Interviewer: This site on a bacterial PemK/MazF family toxin, from a type II toxin-antitoxin system, sets a strand with open backbone hydrogen-bonding groups beside a greasy helix, with polar and charged side chains nearby. How does an 89-residue minibinder cover the oily surface while satisfying the polar groups?

The target sequence is: MKDQFEVWRYDFGKDKGGEHPAILISHPDICARGKVVNVLFCTSQRQSRRPYPHEVLLNGADGMDWETFCDCSVLYAVKSAALFGKRGKVTLERRRAIRAQVRNLFRLMATD

The starting binder is: SMTVEEALRIVKKHGKKAKTDEDIELMAFTLGLLGVSYYKNLVKVQSPDIEDEDLFEAFMSYFKPALPPEAYDEIKKRGLAYYKEMKAA

In silico complex, binder last:
Amino acid sequence: MKDQFEVWRYDFGKDKGGEHPAILISHPDICARGKVVNVLFCTSQRQSRRPYPHEVLLNGADGMDWETFCDCSVLYAVKSAALFGKRGKVTLERRRAIRAQVRNLFRLMATD
Amino acid sequence: SMTVEEALRIVKKHGKKAKTDEDIELMAFTLGLLGVSYYKNLVKVQSPDIEDEDLFEAFMSYFKPALPPEAYDEIKKRGLAYYKEMKAA
């Protein structure tokens, strides 16, 4: 059904600017069959800027219409049924960068 | 009271060996606490009608490889009860 690192559309609400790409980051079993999945928020960048340290740059190879920053500083728990309009899947190279950033989040839980 | 650091060490070191009822109960308590911390500190819940059972299942999946397959469902069931209790406190 859905898989880890797929890019889907999701309405993050008015205070987030509405509809944005969301990247599935939950365990593959939860992506495939979970009622709730964890995702990363992405926002397109029309103006040239460098990504912040917690952002991963994505492009057309990852399923984006233009250059897009994946915000890896926080996760979002969403209903799987609210994800729509699959856009693609993050490339293997970008998955490695995202995994590294998400691992840093778990360190903020004060793990050894 | 158990800290997040202590909880992560307990799961990492002892989770795979959980066999007795006492082991299962310790893992359930530990993962309940970690689940509350996870959704408090790392994850924004996007809909108020998302049920605790679904949140906890998504969290627990990350720890499935660190737990014995035969004890996983019981740990998850008891852990959910702790998660709900601690979240409400």
């Amino acid at each position: 059904m859905k898989d880890q690192f797929e890019v889907w559309r999701y309405d993050f609400g008015k205070d987030k600017g509405g509809e944005h790409p969301a990247i599935l980051i939950s365990h593959p079993d939860i992506c495939a069959r979970g009622k709730v999945v964890n995702v990363l928020f992405c926002t397109s960048q029309r103006q040239s800027r460098r990504p912040y340290p917690h952002e991963v740059l994505l492009n057309g190879a990852d399923g984006m219409d233009w250059e897009t920053f994946c915000d890896c500083s926080v996760l979002y728990a969403v209903k799987s049924a609210a994800l729509f309009g699959k856009r693609g899947k993050v490339t293997l190279e970008r998955r490695r960068a995202i995994r590294a950033q998400v691992r840093n989040l778990f360190r903020l839980m004060a793990t050894d | 009271s158990m800290t997040v650091e202590e909880a992560l060490r307990i799961v990492k070191k002892h989770g795979k060996k959980a066999k007795t009822d006492e082991d299962i109960e310790l893992m359930a308590f530990t993962l309940g606490l970690l689940g509350v911390s996870y959704y408090k500190n790392l994850v924004k819940v996007q809909s108020p009608d998302i049920e605790d059972e679904d949140l906890f299942e998504a969290f627990m999946s990350y720890f499935k490889p660190a737990l014995p397959p035969e004890a996983y469902d019981e740990i998850k069931k008891r852990g959910l009860a702790y998660y709900k209790e601690m979240k409400a406190a």

Designer: Every structure and outcome here is computed, and none is measured. At the start, the binder's short strand pairs with the target strand at L75 and A77. Binder helices 1 and 2 meet the target helix around M109, while helix 3 lies against target I30 and V36. Each candidate is compared with the baseline, the best design so far.

Interviewer: True or false: V4→L would cost the binder some of its binding.

Designer: False; binding is predicted to hold. In helix 1, binder V4 rests against target M109, whereas leucine reaches target F106 instead, and binder E5 leaves target A110. One hydrophobic contact seems to replace another, and the baseline stays.

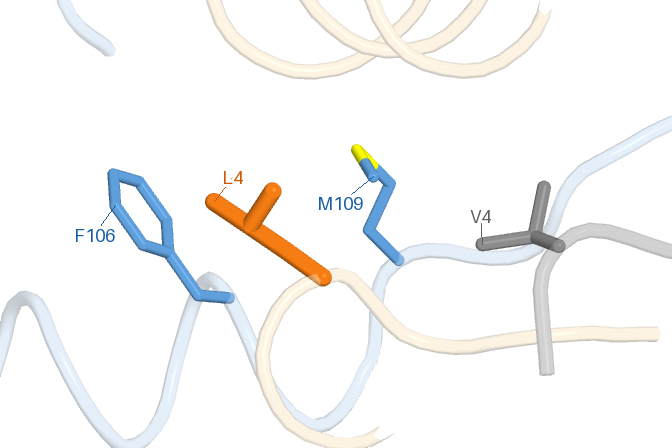
Binder V4→L near target F106 and M109, with the old binder laid onto the new pose, the old side chain gray, the new one orange and target residues blue. Dashes in these pictures mark polar contacts in a single prediction; the text goes by what most predictions agree on, which may be fewer bonds.

Interviewer: Would L8→K be expected to raise or lower binding?

Designer: Neither, most likely. Binder L8, in helix 1, only grazes target M109, while lysine hydrogen-bonds to the backbone of target F106. That bond may merely repay the cost of taking lysine partly out of water. L8 stays.

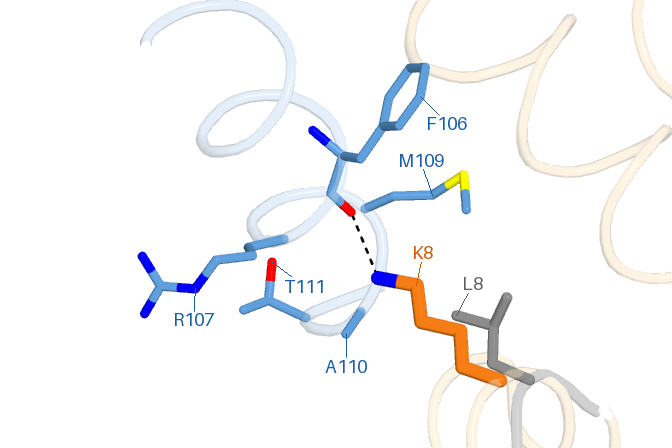
Binder L8→K beside target F106, M109 and A110.

Interviewer: Explain how E5→L/A58→F changes binding.

Designer: It sharply erodes predicted binding. Binder position 5 meets target A110 either way. In helix 3, the small A58 skims target I30, V36 and N38, while phenylalanine presses on these and V37. Despite some new contacts elsewhere, binder Y38 loses target L75 and F106. The ring may wedge the surfaces out of alignment, though the pair doesn't isolate it. Neither substitution is kept.

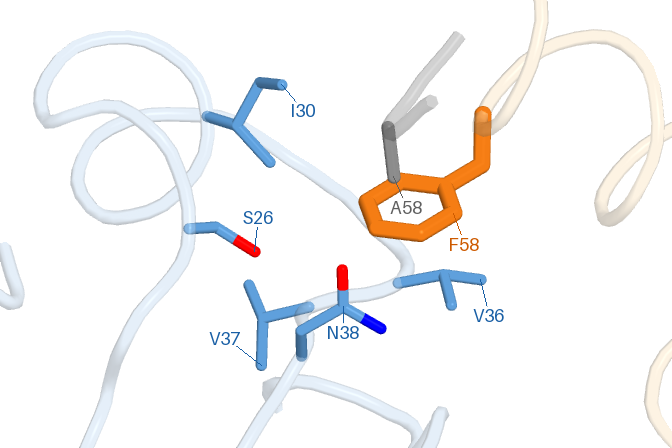
Binder A58→F among target I30, V36, V37 and N38.

Interviewer: Would you keep R9→K/Y39→K or drop it?

Designer: Keep it; predicted binding improves greatly, making this the baseline. Binder position 9, in helix 1, has no lasting target contact with either residue. In helix 2, Y39 brushes target N38 and A77, while lysine makes no stable contact. Binder S47 also settles against target K79. These small changes don't explain so large a gain, and neither substitution can take the credit alone.

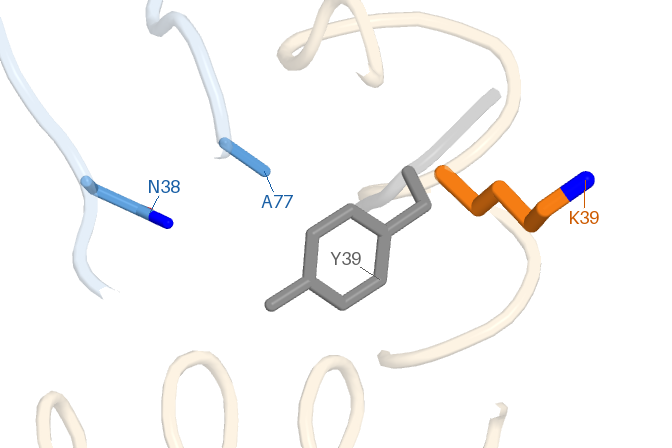
Binder Y39→K with target N38 and A77.

Interviewer: What is your verdict on L8→S/Y38→T: a help, a hindrance, or neither?

Designer: A predicted hindrance, so it is dropped. Serine gives up binder L8's light touch on the target helix. In helix 2, binder Y38 hydrogen-bonds to target N38, whereas the shorter threonine contacts target F106. Binder V43 also loses target Y76 and A77. The missing hydrogen bond is a plausible cause, but both substitutions could contribute.

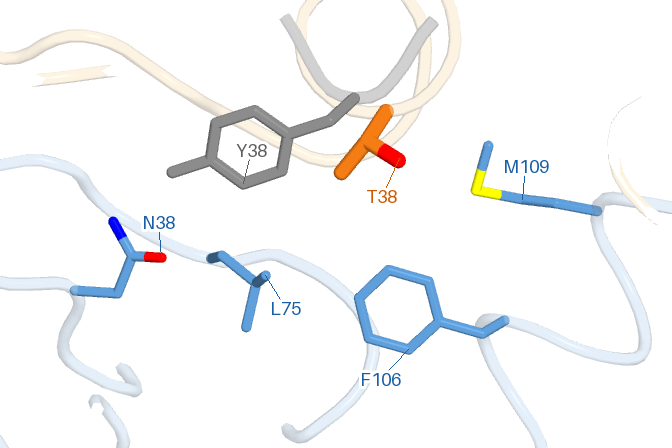
Binder Y38→T near target N38, L75, F106 and M109.

Interviewer: Classify the effect of E5→R/D49→A on affinity: enhancing, neutral, or detrimental?

Designer: Neutral, as modelled, and the baseline stands. Binder E5 hardly reaches target A110, and arginine only skims A110 and T111. In the binder's loop, alanine removes D49's salt bridge to target K79. That bridge may be worth little in competition with water, unless the two substitutions offset each other.

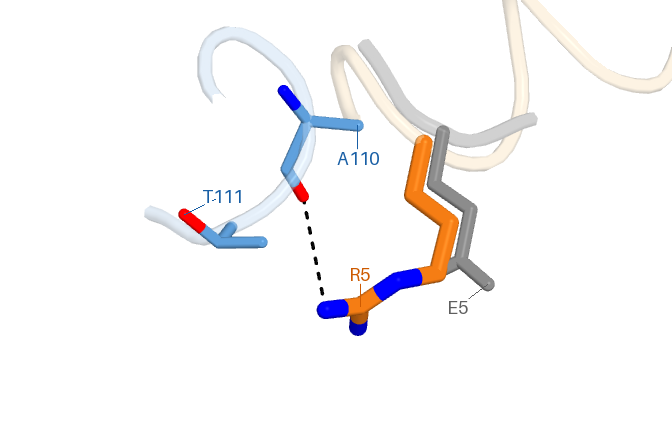
Binder E5→R beside target A110 and T111.

Interviewer: True or false: A58→Y would cost the binder some binding.

Designer: True, and the predicted loss is large. Alanine sits lightly against target I30, V36 and N38, but the tyrosine candidate has no reliable modelled placement, so its contacts can't be read. Together with the earlier phenylalanine candidate, this suggests too little room for an aromatic ring. A58 stays.

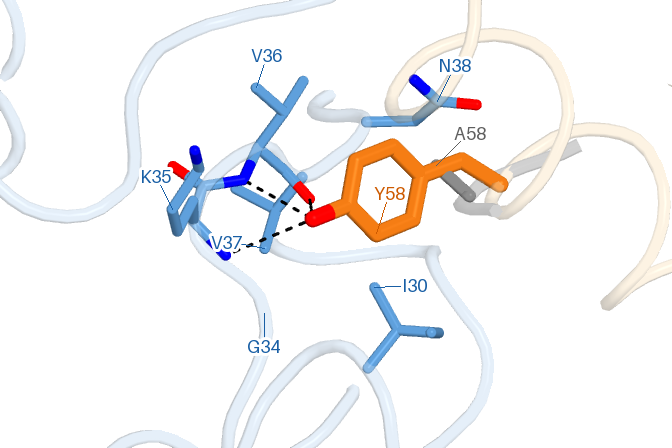
Binder A58→Y with target I30, V36 and N38.

Interviewer: Relative to the baseline, would V43→M be expected to raise or lower binding?

Designer: Lower it, most likely, so valine remains. On the binder's strand, V43 nestles against target L75, Y76 and A77. Methionine only grazes target N38 and L75, and binder Y38 loses its hydrogen bond to target N38. Short, branched valine favors strands and probably fits here better than a long, flexible chain.

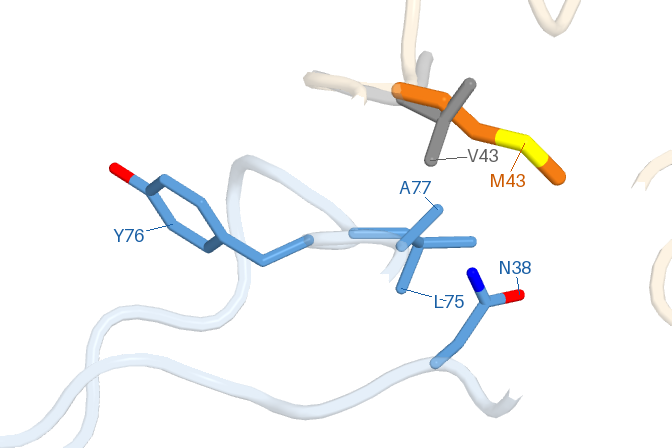
Binder V43→M near target N38, L75, Y76 and A77.

Interviewer: Briefly, how does S47→D change binding?

Designer: It leaves predicted binding about as it is. Binder S47, in the loop, already touches target K79, and aspartate adds a salt bridge to that contact. Binder D49 pairs with the same lysine in the baseline, so a second negative charge may have little to add. Serine stays.

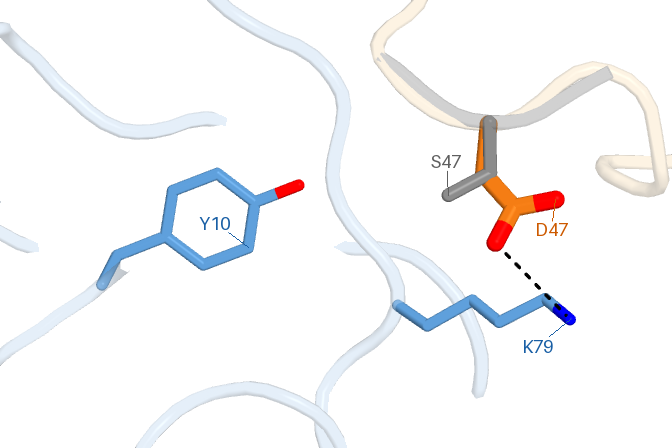
Binder S47→D with target Y10 and K79.

Interviewer: Keep or drop V45→L?

Designer: Drop it; predicted binding suffers. At this binder strand position, both valine and leucine make only glancing contact with target A77. Nearby, binder I50 shifts from target V78 and K79 toward A77. The cost may be indirect, with leucine changing how the strand and following loop sit.

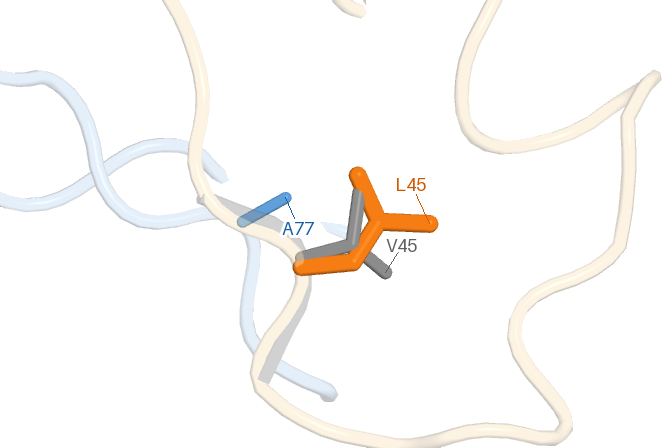
Binder V45→L beside target A77.

Interviewer: Is Q46→Y a help, a hindrance, or neither?

Designer: A major hindrance to predicted binding, so glutamine stays. Just past the binder's strand, Q46 fits against target Y10, Y76, A77 and V78. Tyrosine keeps the backbone bond to target A77 and adds hydrogen bonds with Y10 and F12, but its packing shifts to target F12 and Y76. Binder S47 and I50 both lose target K79. The ring seems to gain its bonds by displacing the loop.

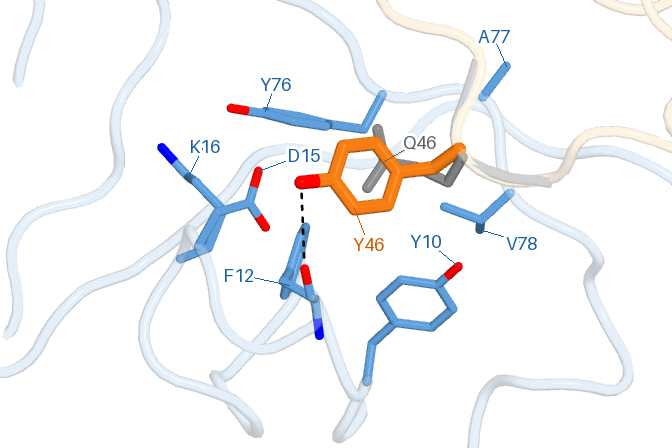
Binder Q46→Y among target Y10, F12, Y76, A77 and V78.

Interviewer: How would you classify L42→F/I50→V: enhancing, neutral, or detrimental?

Designer: Strongly detrimental to computed affinity, and neither is kept. Binder L42, in helix 2, contacts target L105, F106 and M109. Phenylalanine keeps the backbone bond to target L75 but, of that cluster, reaches only F106. In the loop, shortening binder I50 to valine loses target V78. Both appear to loosen the hydrophobic fit, and their shares can't be separated.

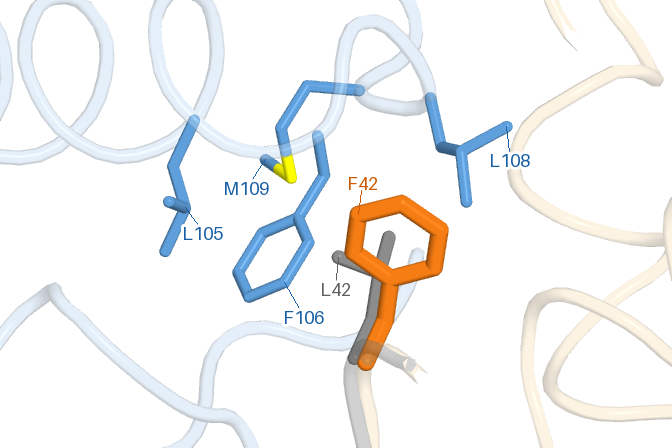
Binder L42→F near target L105, F106 and M109.

Interviewer: True or false: V4→I would cost some binding.

Designer: False; predicted binding is retained. Isoleucine lies against target M109 and A110 just as valine does. With leucine also tolerated earlier, this binder position seems indifferent among similar aliphatic side chains. The baseline keeps valine.

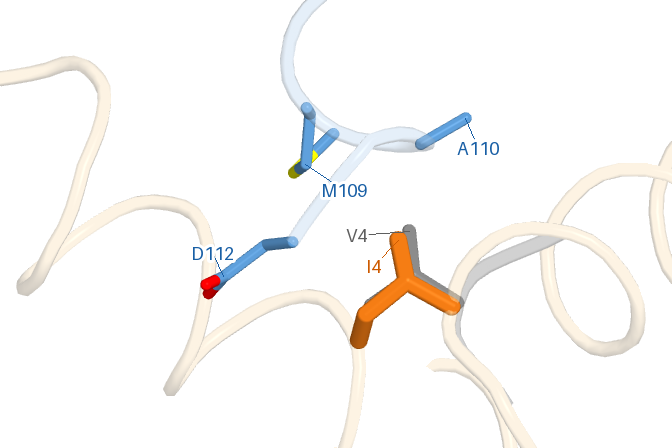
Binder V4→I beside target M109, A110 and D112.

Interviewer: Should we expect Y38→L to raise or lower binding?

Designer: Lower it, most likely. Leucine contacts target F106 and M109 but cannot make tyrosine's hydrogen bond to target N38. Binder L42 loses target F106, and binder V43 loses target Y76 and A77. This echoes the threonine candidate and suggests that tyrosine both supplies a polar partner and helps seat the strand. Y38 stays.

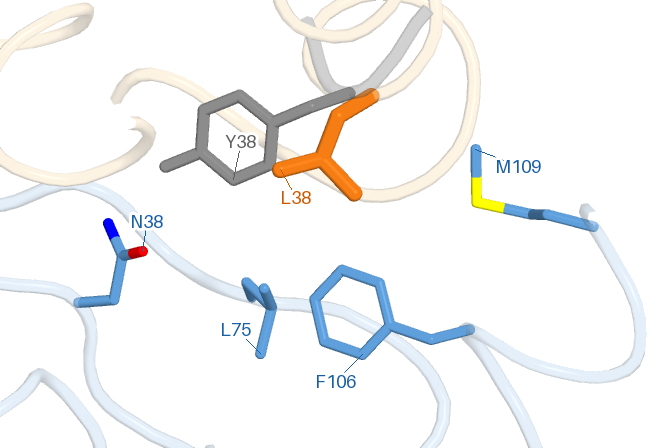
Binder Y38→L with target N38, L75, F106 and M109.

Interviewer: What does V45→F/D49→Y do to binding?

Designer: It severely erodes predicted binding, so the baseline holds. Where binder V45 skims target A77, phenylalanine leans on target Y10 and Y76. Tyrosine at binder position 49 gives up the salt bridge to target K79, and binder Q46 and S47 lose packing against target A77 and K79, respectively. The earlier leucine at 45 and alanine at 49 make position 45 the likelier cause, though this pair can't prove it.

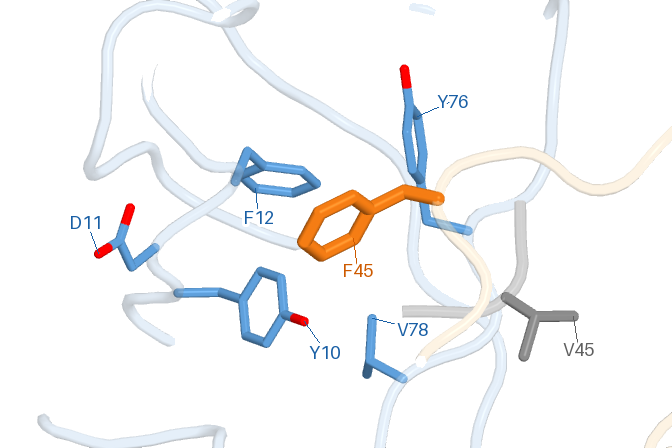
Binder V45→F near target Y10, F12 and Y76, with the old binder laid onto the new pose.

Interviewer: Would you keep or drop S61→T/Y62→A?

Designer: Drop it; predicted binding suffers badly. Both sit in helix 3. Threonine preserves binder S61's contacts with target H27 and I30. In the baseline, binder Y62 hydrogen-bonds to target N38 and lies against N38, L75 and F106, all of which alanine forfeits. That points to the missing ring, although threonine's added bulk may also matter.

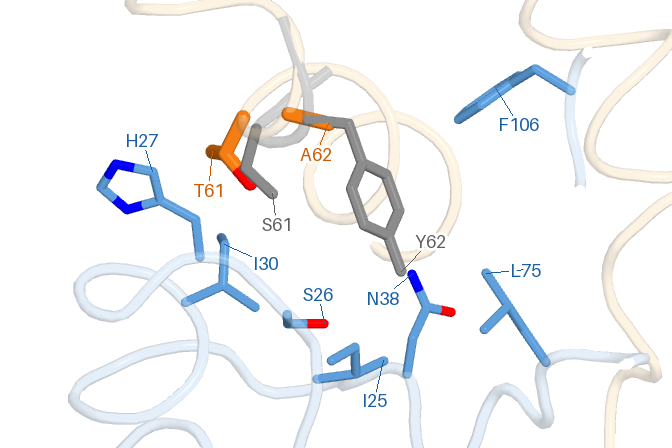
Binder S61→T/Y62→A among target H27, I30, N38, L75 and F106.

Interviewer: Could you give me your verdict on S61→G: help, hindrance, or neither?

Designer: A help to predicted binding, and it becomes the baseline. Serine rests against target H27 and I30, while glycine hardly meets them, and binder P65 now contacts target H27. Glycine usually destabilizes a helix, but removing the side chain may let this stretch settle more comfortably against the target.

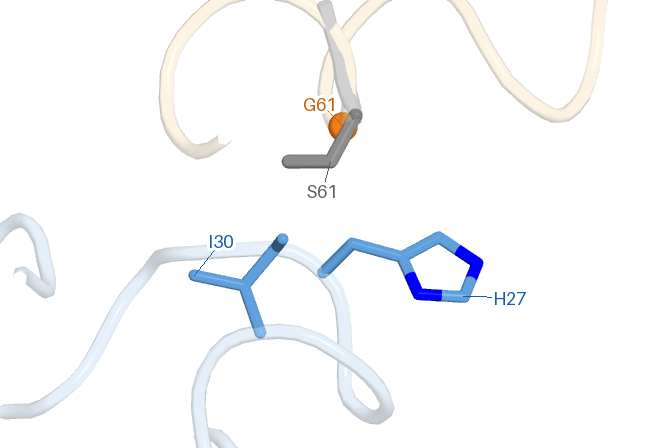
Binder S61→G beside target H27 and I30.

Interviewer: Which design comes out best overall?

Designer: The one carrying R9→K/Y39→K/S61→G, which is predicted to bind far better than the start and has a confidently modelled interface.

Its sequence is: SMTVEEALKIVKKHGKKAKTDEDIELMAFTLGLLGVSYKKNLVKVQSPDIEDEDLFEAFMGYFKPALPPEAYDEIKKRGLAYYKEMKAA

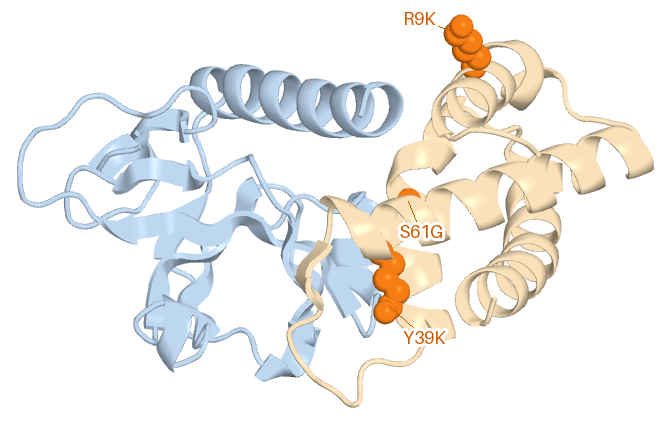
The whole final complex, with the target pale blue, the binder pale orange and the side chains that differ from the start as orange spheres.

Interviewer: So what does this target want from a binder?

Designer: The predictions favor backbone pairing from binder L42, K44 and Q46 to target L75 and A77, supported by closely fitted side chains. On the binder, that means leucine at 42 for the target's hydrophobic helix, compact valines at 43 and 45, glutamine at 46 and probably isoleucine at 50. They also favor tyrosine at binder position 38 and probably at 62, each offering a ring for packing and a hydrogen bond to target N38. Facing target I30, small residues do best, with alanine at binder position 58 and glycine at 61. The binder lysines at 9 and 39 are favored as a pair, for reasons the contacts leave open.

The changes at binder positions 4 and 47, and lysine at 8, make little predicted difference, even when they add a hydrogen bond or salt bridge. The predictions argue against aromatic rings at 58, larger side chains in and around the binder's strand, and replacing the tyrosines that reach target N38.